# Nanobody substitutions against a Natrialbaceae UspA domain protein

Target, a UspA domain protein from Natrialbaceae: MQRALVVIDDTDAHRRLLTEAGQFARNGAAELVVFAWTTPEAAEDGNDAIEWVEEMEGTTFEDTDATAMTRQFAREFSDDALSGVDADVDVETEVVITPDDERDDAILSAADRQGCDHVFLVGQKRSPTGKAIFGNIAQRVLLNFDGPVTVMME

Starting nanobody (VHH), numbered sequentially along the chain: QVQLQESGGGLVQPGGSLRLSCAASGFTLSKHQMSWVRQAPGEGREWVSGIKSSAFKMDYADSVKGRFTIARDNVKNTLYLLMDSLKSDDTAVYYCAKSDTNDDLKSLEEFDSWGQGTQVTVSS

All complex structures and effects on binding are computed rather than measured.

## CDR2 and CDR3 around target D9–D12

The first variant, S54N/N102L, is predicted to improve binding over the starting design. In CDR3, N102 only grazes target D10, T11 and D12, whereas leucine rests against all three, plausibly covering their nonpolar atoms. Position 54 in CDR2 lies against target F73 as either serine or asparagine. Binder K52 also gains a hydrogen bond to the backbone of target D10. The two substitutions share the credit and form the new reference.

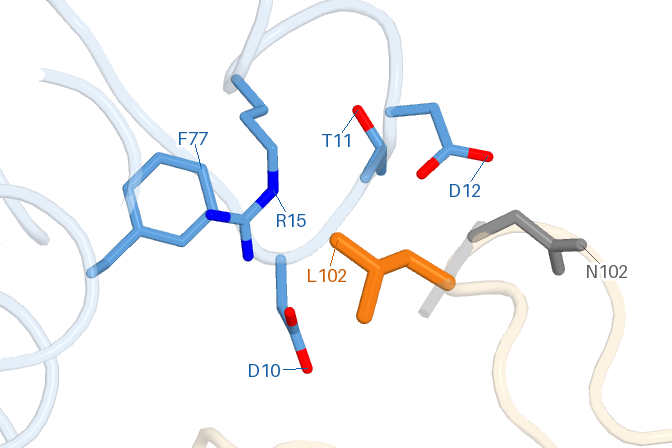
N102L near target D10, T11, D12, R15 and F77, with the old side chain gray, the new one orange and target residues blue. The close-ups each come from a single predicted structure, whose polar contacts are dashed; the text counts only contacts that most of the models share.

M58E/D103Y is strongly disfavored by the calculation. In the reference, CDR2 residue M58 touches target D45, and CDR3 residue D103 hydrogen-bonds to the backbone of target D12. The variant cannot be placed reliably, so its contacts are unknown. Glutamate may be repelled by target D45, and tyrosine may fit poorly beside target D12. The reference stands.

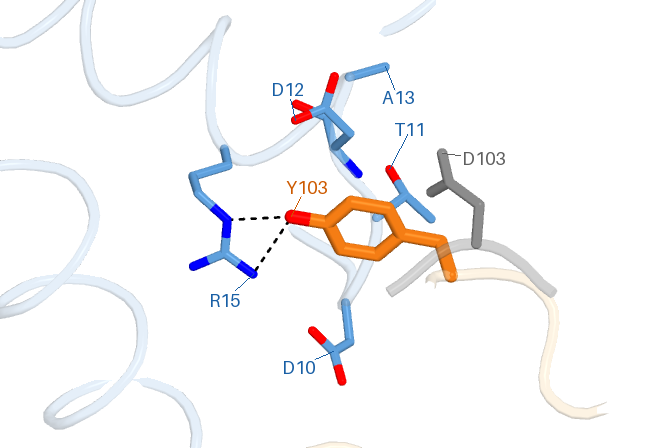
D103Y beside target D10–A13 and R15.

K57N is expected to enhance affinity and is carried forward. The CDR2 lysine gives up a salt bridge with target D9, and asparagine only skims target D9 and D10, so the local contacts do not explain the gain. Adjustments elsewhere may contribute: binder R19 forms a salt bridge with target E57, and binder S30 hydrogen-bonds to target E76.

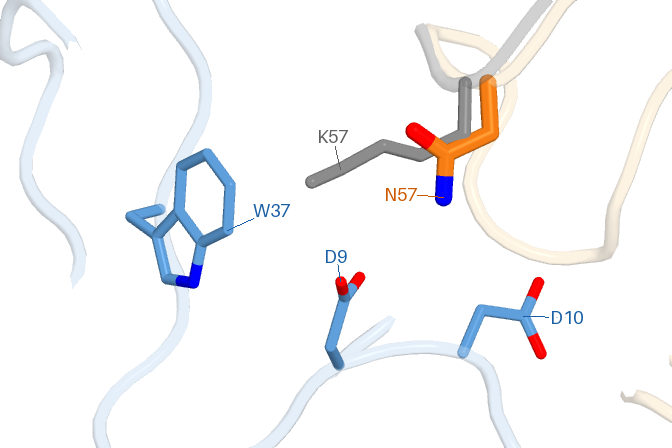
K57N with target D9, D10 and W37.

With T101S in CDR3, predicted binding is improved, and the variant becomes the reference. Threonine hydrogen-bonds to target D12, while serine has no consistent partner. The backbone of binder L102 also loses its bond to that aspartate. These losses leave the improvement unexplained.

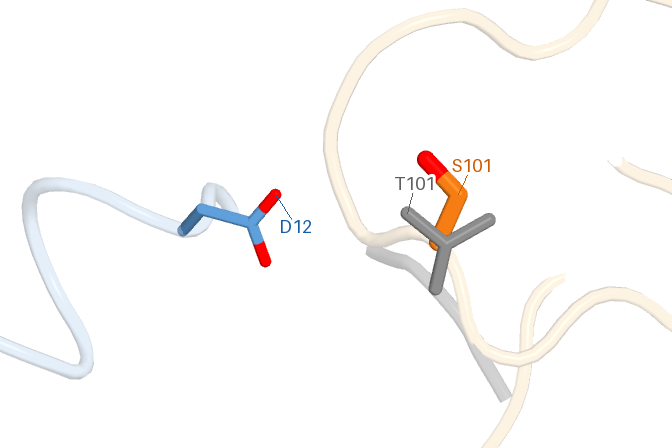
T101S and target D12.

L102K/D103T is predicted to impair binding severely and is dropped. In the reference, L102 lies against target T11, D12 and R15, and D103 holds the backbone of target D12. No dependable arrangement emerges for the variant. Lysine would bring a positive charge near target R15, a possible penalty that cannot be separated from the loss of binder D103.

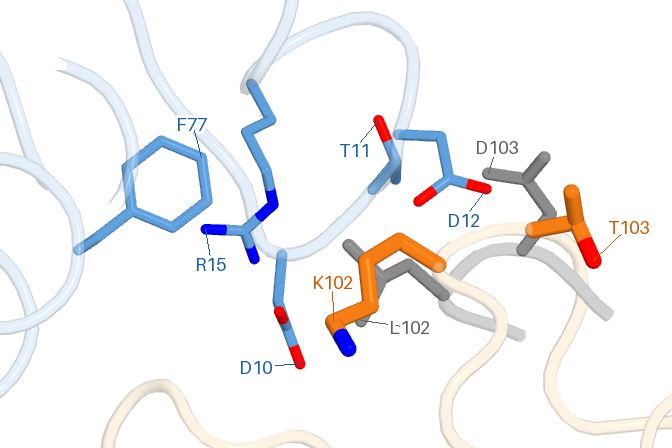
L102K/D103T alongside target D10–D12, R15 and F77.

The calculation favors Q33V/S53P, and both substitutions join the reference. Position 33 in CDR1 has no lasting target contact before or after. In CDR2, S53 touches target F73, and proline reaches target D10 as well. Its ring adds nonpolar surface and may stiffen the loop, though its effect is not isolated. Binder S101 and the L102 backbone gain hydrogen bonds to target D12, while binder K52 loses a salt bridge with target D10.

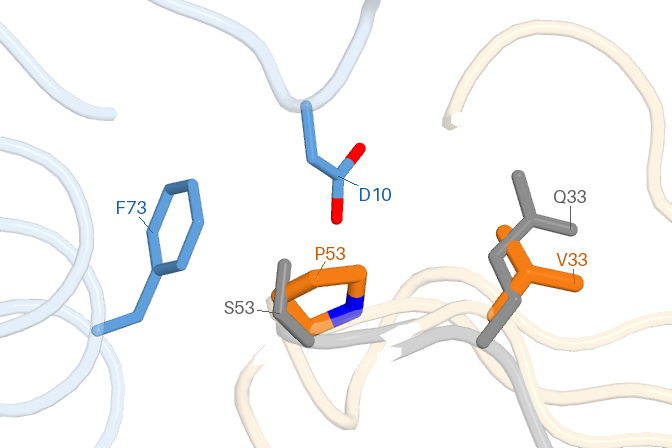
Q33V/S53P, shown with target D10 and F73.

## CDR3 positions 99–103

D100S leaves predicted binding essentially unchanged and is not kept. The aspartate is at the edge of contact with target D12 and R15, and serine engages neither, suggesting that this side chain contributes little.

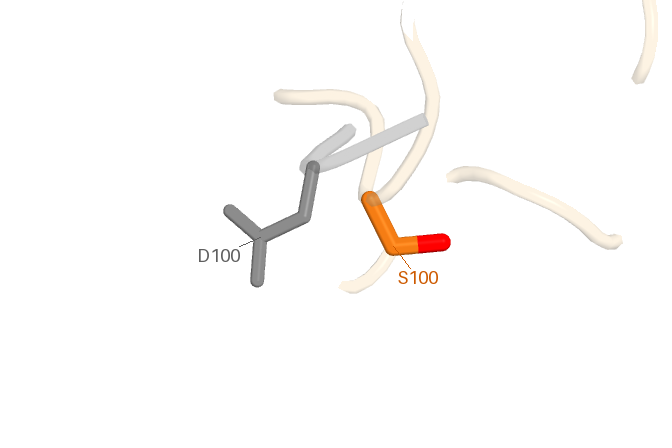
D100S, with no target residue near enough to draw.

S99H/D100K is neither favored nor disfavored by the calculation, so the reference stays. Position 99 has no stable target contact in either form, and neither does K100. Binder S101 loses its hydrogen bond to target D12 without evident cost. A positive charge might seem suited to this acidic region, but here it finds no partner.

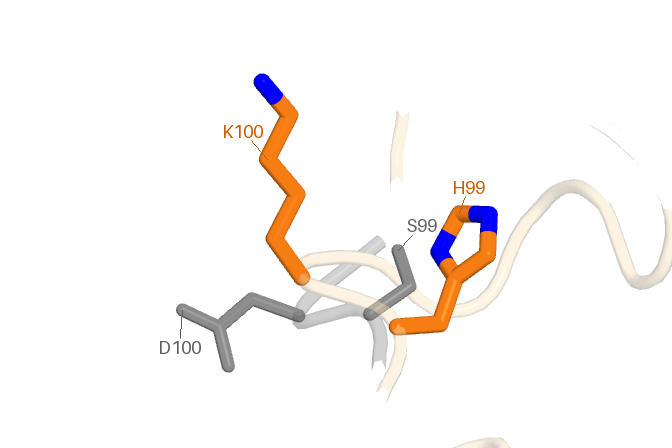
S99H/D100K, with no target residue within drawing distance.

L102H/D103N is expected to reduce affinity sharply and is set aside. Histidine hydrogen-bonds to target D10 and R15, and asparagine bonds to both the backbone and side chain of target D12. However, leucine's packing against target D10 disappears, as do hydrogen bonds from binder S30, N57, S101 and the backbone at 102. The new polar contacts apparently fail to compensate, perhaps because polar groups must shed water to form them.

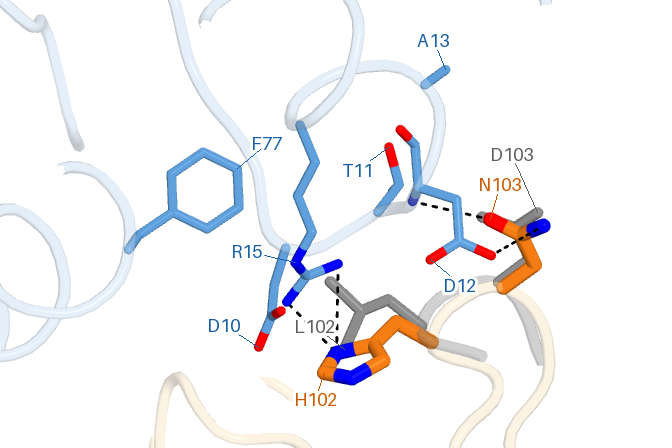
L102H/D103N facing target D10–A13, R15 and F77.

Predicted binding is reduced by D103R, and the reference keeps its aspartate. D103 sits close to the like charge of target D12, so a reversal looks attractive on paper. Yet arginine hardly reaches that residue and loses both the packing and the hydrogen bond to its backbone. The fit of the short side chain seems to outweigh the charge mismatch.

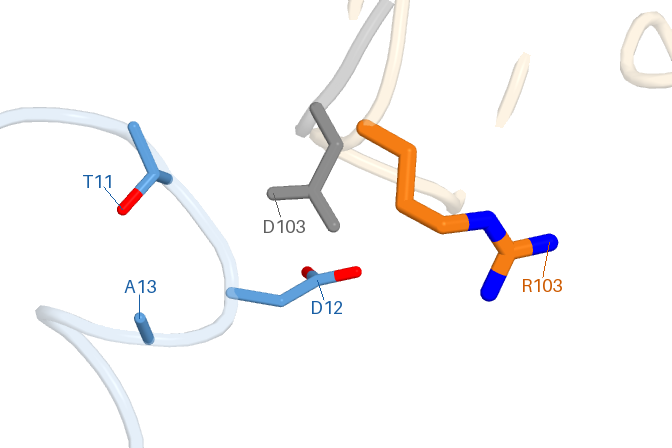
D103R next to target T11, D12 and A13.

D100Q makes no appreciable difference to predicted binding and is not retained. Glutamine gives up the aspartate's marginal contact with target D12 and R15 and finds nothing new, consistent with a position outside the working interface.

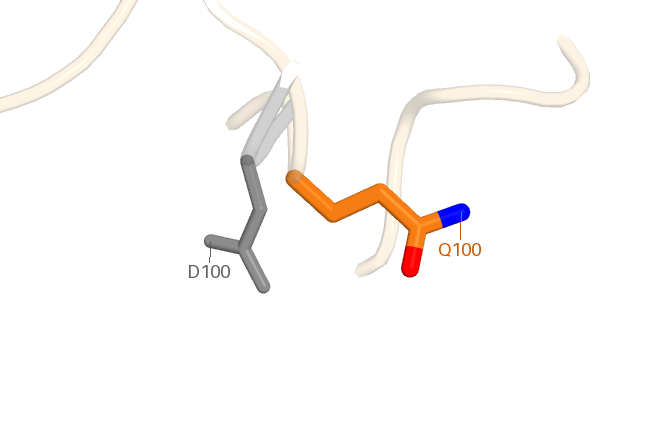
D100Q, with no target residue close enough to appear.

## CDR1, CDR2 and the target helices

K31L/M58R is predicted to boost binding and becomes the reference. In CDR1, K31 only brushes target D80, while leucine settles against target E76 and D80, probably using their nonpolar carbons. In CDR2, M58 by now only skims target G46, whereas arginine hydrogen-bonds to the backbone of target D45. Binder K52 recovers its salt bridge with target D10, binder N54 bonds to target T38, and binder F56 reaches target I50. Either substitution, or both, could be responsible.

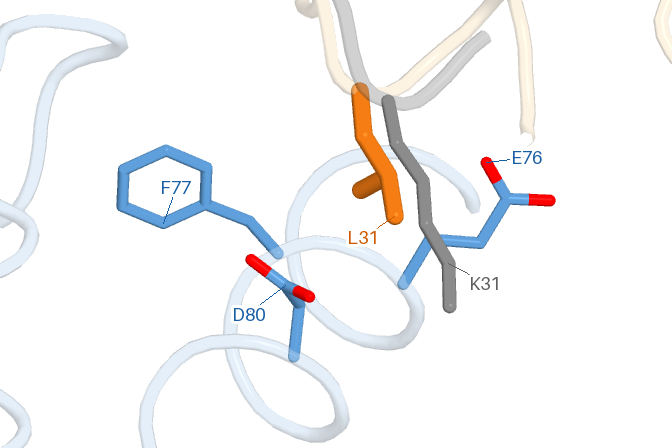
K31L beside target E76, F77 and D80.

N57G/R58Y is disfavored by the calculation and discarded. Glycine loses the hydrogen bond that N57 now makes to target D10, and it may loosen the loop. Tyrosine makes only glancing contact with target D45 and G46, without arginine's bond to the backbone. The contacts of binder N54 with target T38 and binder F56 with target I50 also go, suggesting that the disturbance spreads along CDR2.

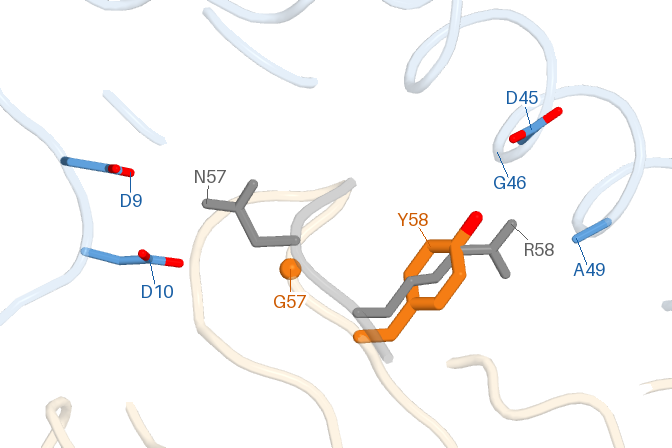
N57G/R58Y with target D9, D10, D45, G46 and A49.

## The CDR2 tip and neighboring CDR3

For F56H/L102K, predicted binding is greatly reduced, and the reference holds. F56 nestles among target T38, A42, A43, G46, I50, A66 and M69, a largely nonpolar pocket. Histidine instead lies against target W37 and T38, hydrogen-bonding to target D9 and the W37 backbone. K102 trades leucine's contacts with target D10, T11, D12 and F77 for a place beside the like-charged target R15. The whole nanobody shifts, and CDR1 loses contacts with target E76 and D80. Removing two hydrophobic anchors is a likely cause, although their shares are unknown.

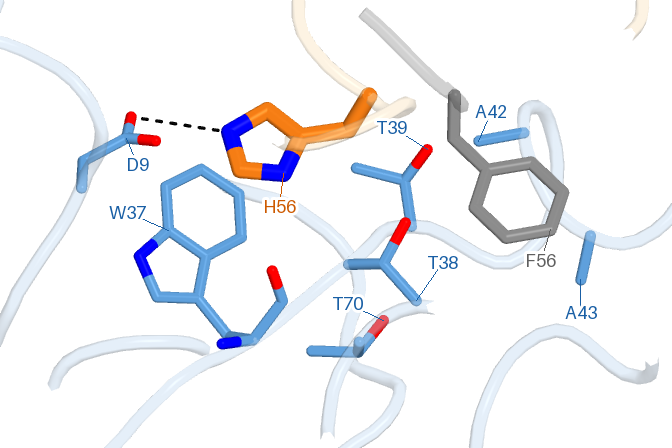
F56H among target D9, W37, T38, T39, A42, A43 and T70.

On the current reference, D100S again leaves predicted binding about the same and is not adopted. Neither aspartate nor serine now keeps any regular contact with the target.

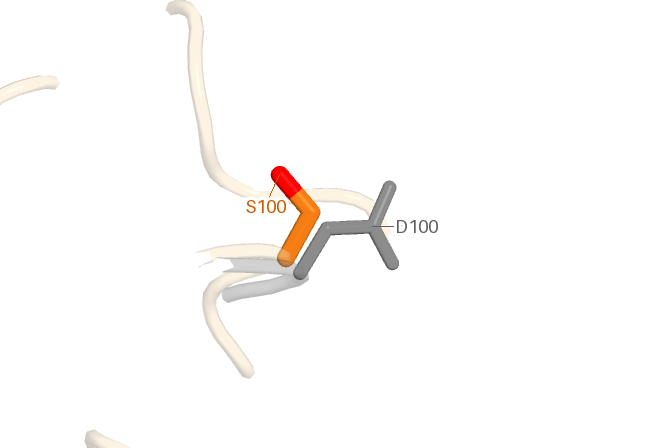
D100S, with the target too distant to draw.

K52L/F56W is predicted to diminish binding and is not carried forward. Tryptophan keeps the same pocket neighbors as phenylalanine and adds a hydrogen bond to target T70. L52 still touches target D10 but cannot supply lysine's salt bridge or its hydrogen bond to the backbone, and binder N54 loses its bond to target T38. The missing lysine interactions are a plausible cause, but strain from the larger ring cannot be excluded.

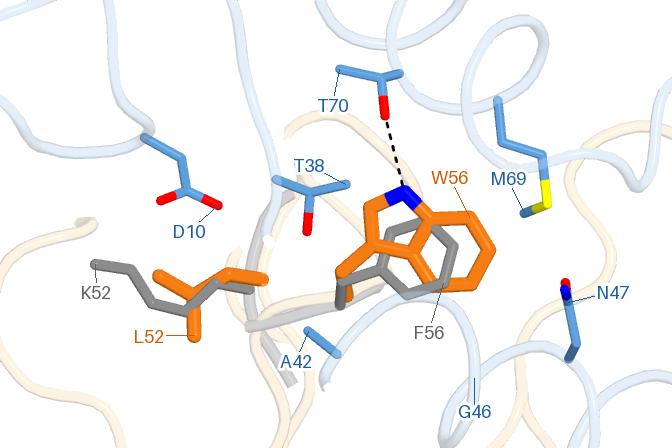
K52L/F56W with target D10, T38, A42, G46, N47, M69 and T70.

A55V has essentially no effect on expected affinity, and alanine stays. A55 has no persistent target contact in the reference, and valine only just reaches target I50 and M69. Framework residue D73 exchanges contact with target F61 for target V53. The added bulk seems to bury too little surface to matter.

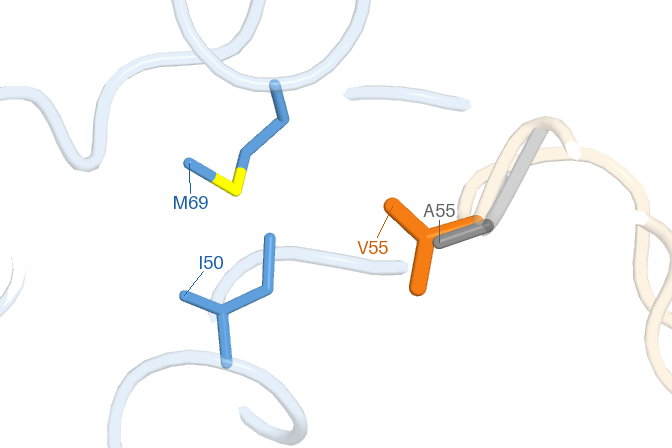
A55V near target I50 and M69.

## The whole interface

The best design carries K31L/Q33V/S53P/S54N/K57N/M58R/T101S/N102L. Its predicted binding is far better than that of the starting design, and its interface is modelled with confidence.

Final sequence: QVQLQESGGGLVQPGGSLRLSCAASGFTLSLHVMSWVRQAPGEGREWVSGIKPNAFNRDYADSVKGRFTIARDNVKNTLYLLMDSLKSDDTAVYYCAKSDSLDDLKSLEEFDSWGQGTQVTVSS

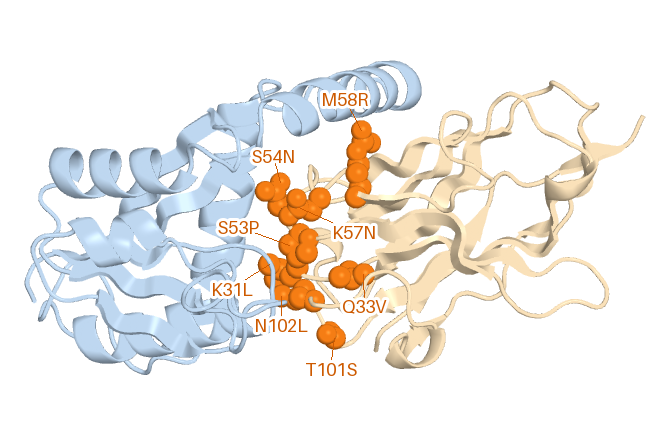
The final complex, with the target pale blue, the binder pale orange and side chains that differ from the start as orange spheres.

The predictions favor a binder that combines hydrophobic packing with well-placed polar groups on this acidic surface. In CDR2, that means phenylalanine at 56 in the pocket by target I50 and M69, with proline at 53 and asparagine at 54 against target F73. Around them, lysine at 52 and asparagine at 57 engage target D10, and arginine at 58 reaches the backbone of target D45. On the flanks, the favored design places leucine at 31 against target E76 and D80, leucine at 102 against target D10, T11 and F77, and serine at 101 and aspartate at 103 beside target D12. Only the preferences at 57, 101 and 103 rest on single substitutions; the others come from pairs.

Binder framework residues R19, T69, A71, D73, K76, Y80 and L82 cover the target from A49 to F61, though no variant tests them. Binder positions 55, 99 and 100 tolerate the substitutions tried without predicted gain.

The calculation disfavors every variant that replaces binder D103 or puts lysine or histidine at 102, along with the pairs that remove K52, F56 or the N57 and R58 hydrogen bonds, or that place glutamate at 58. Adding positive charge is not enough for this target: the predictions favor side chains that fit their local site and preserve the contacts around them.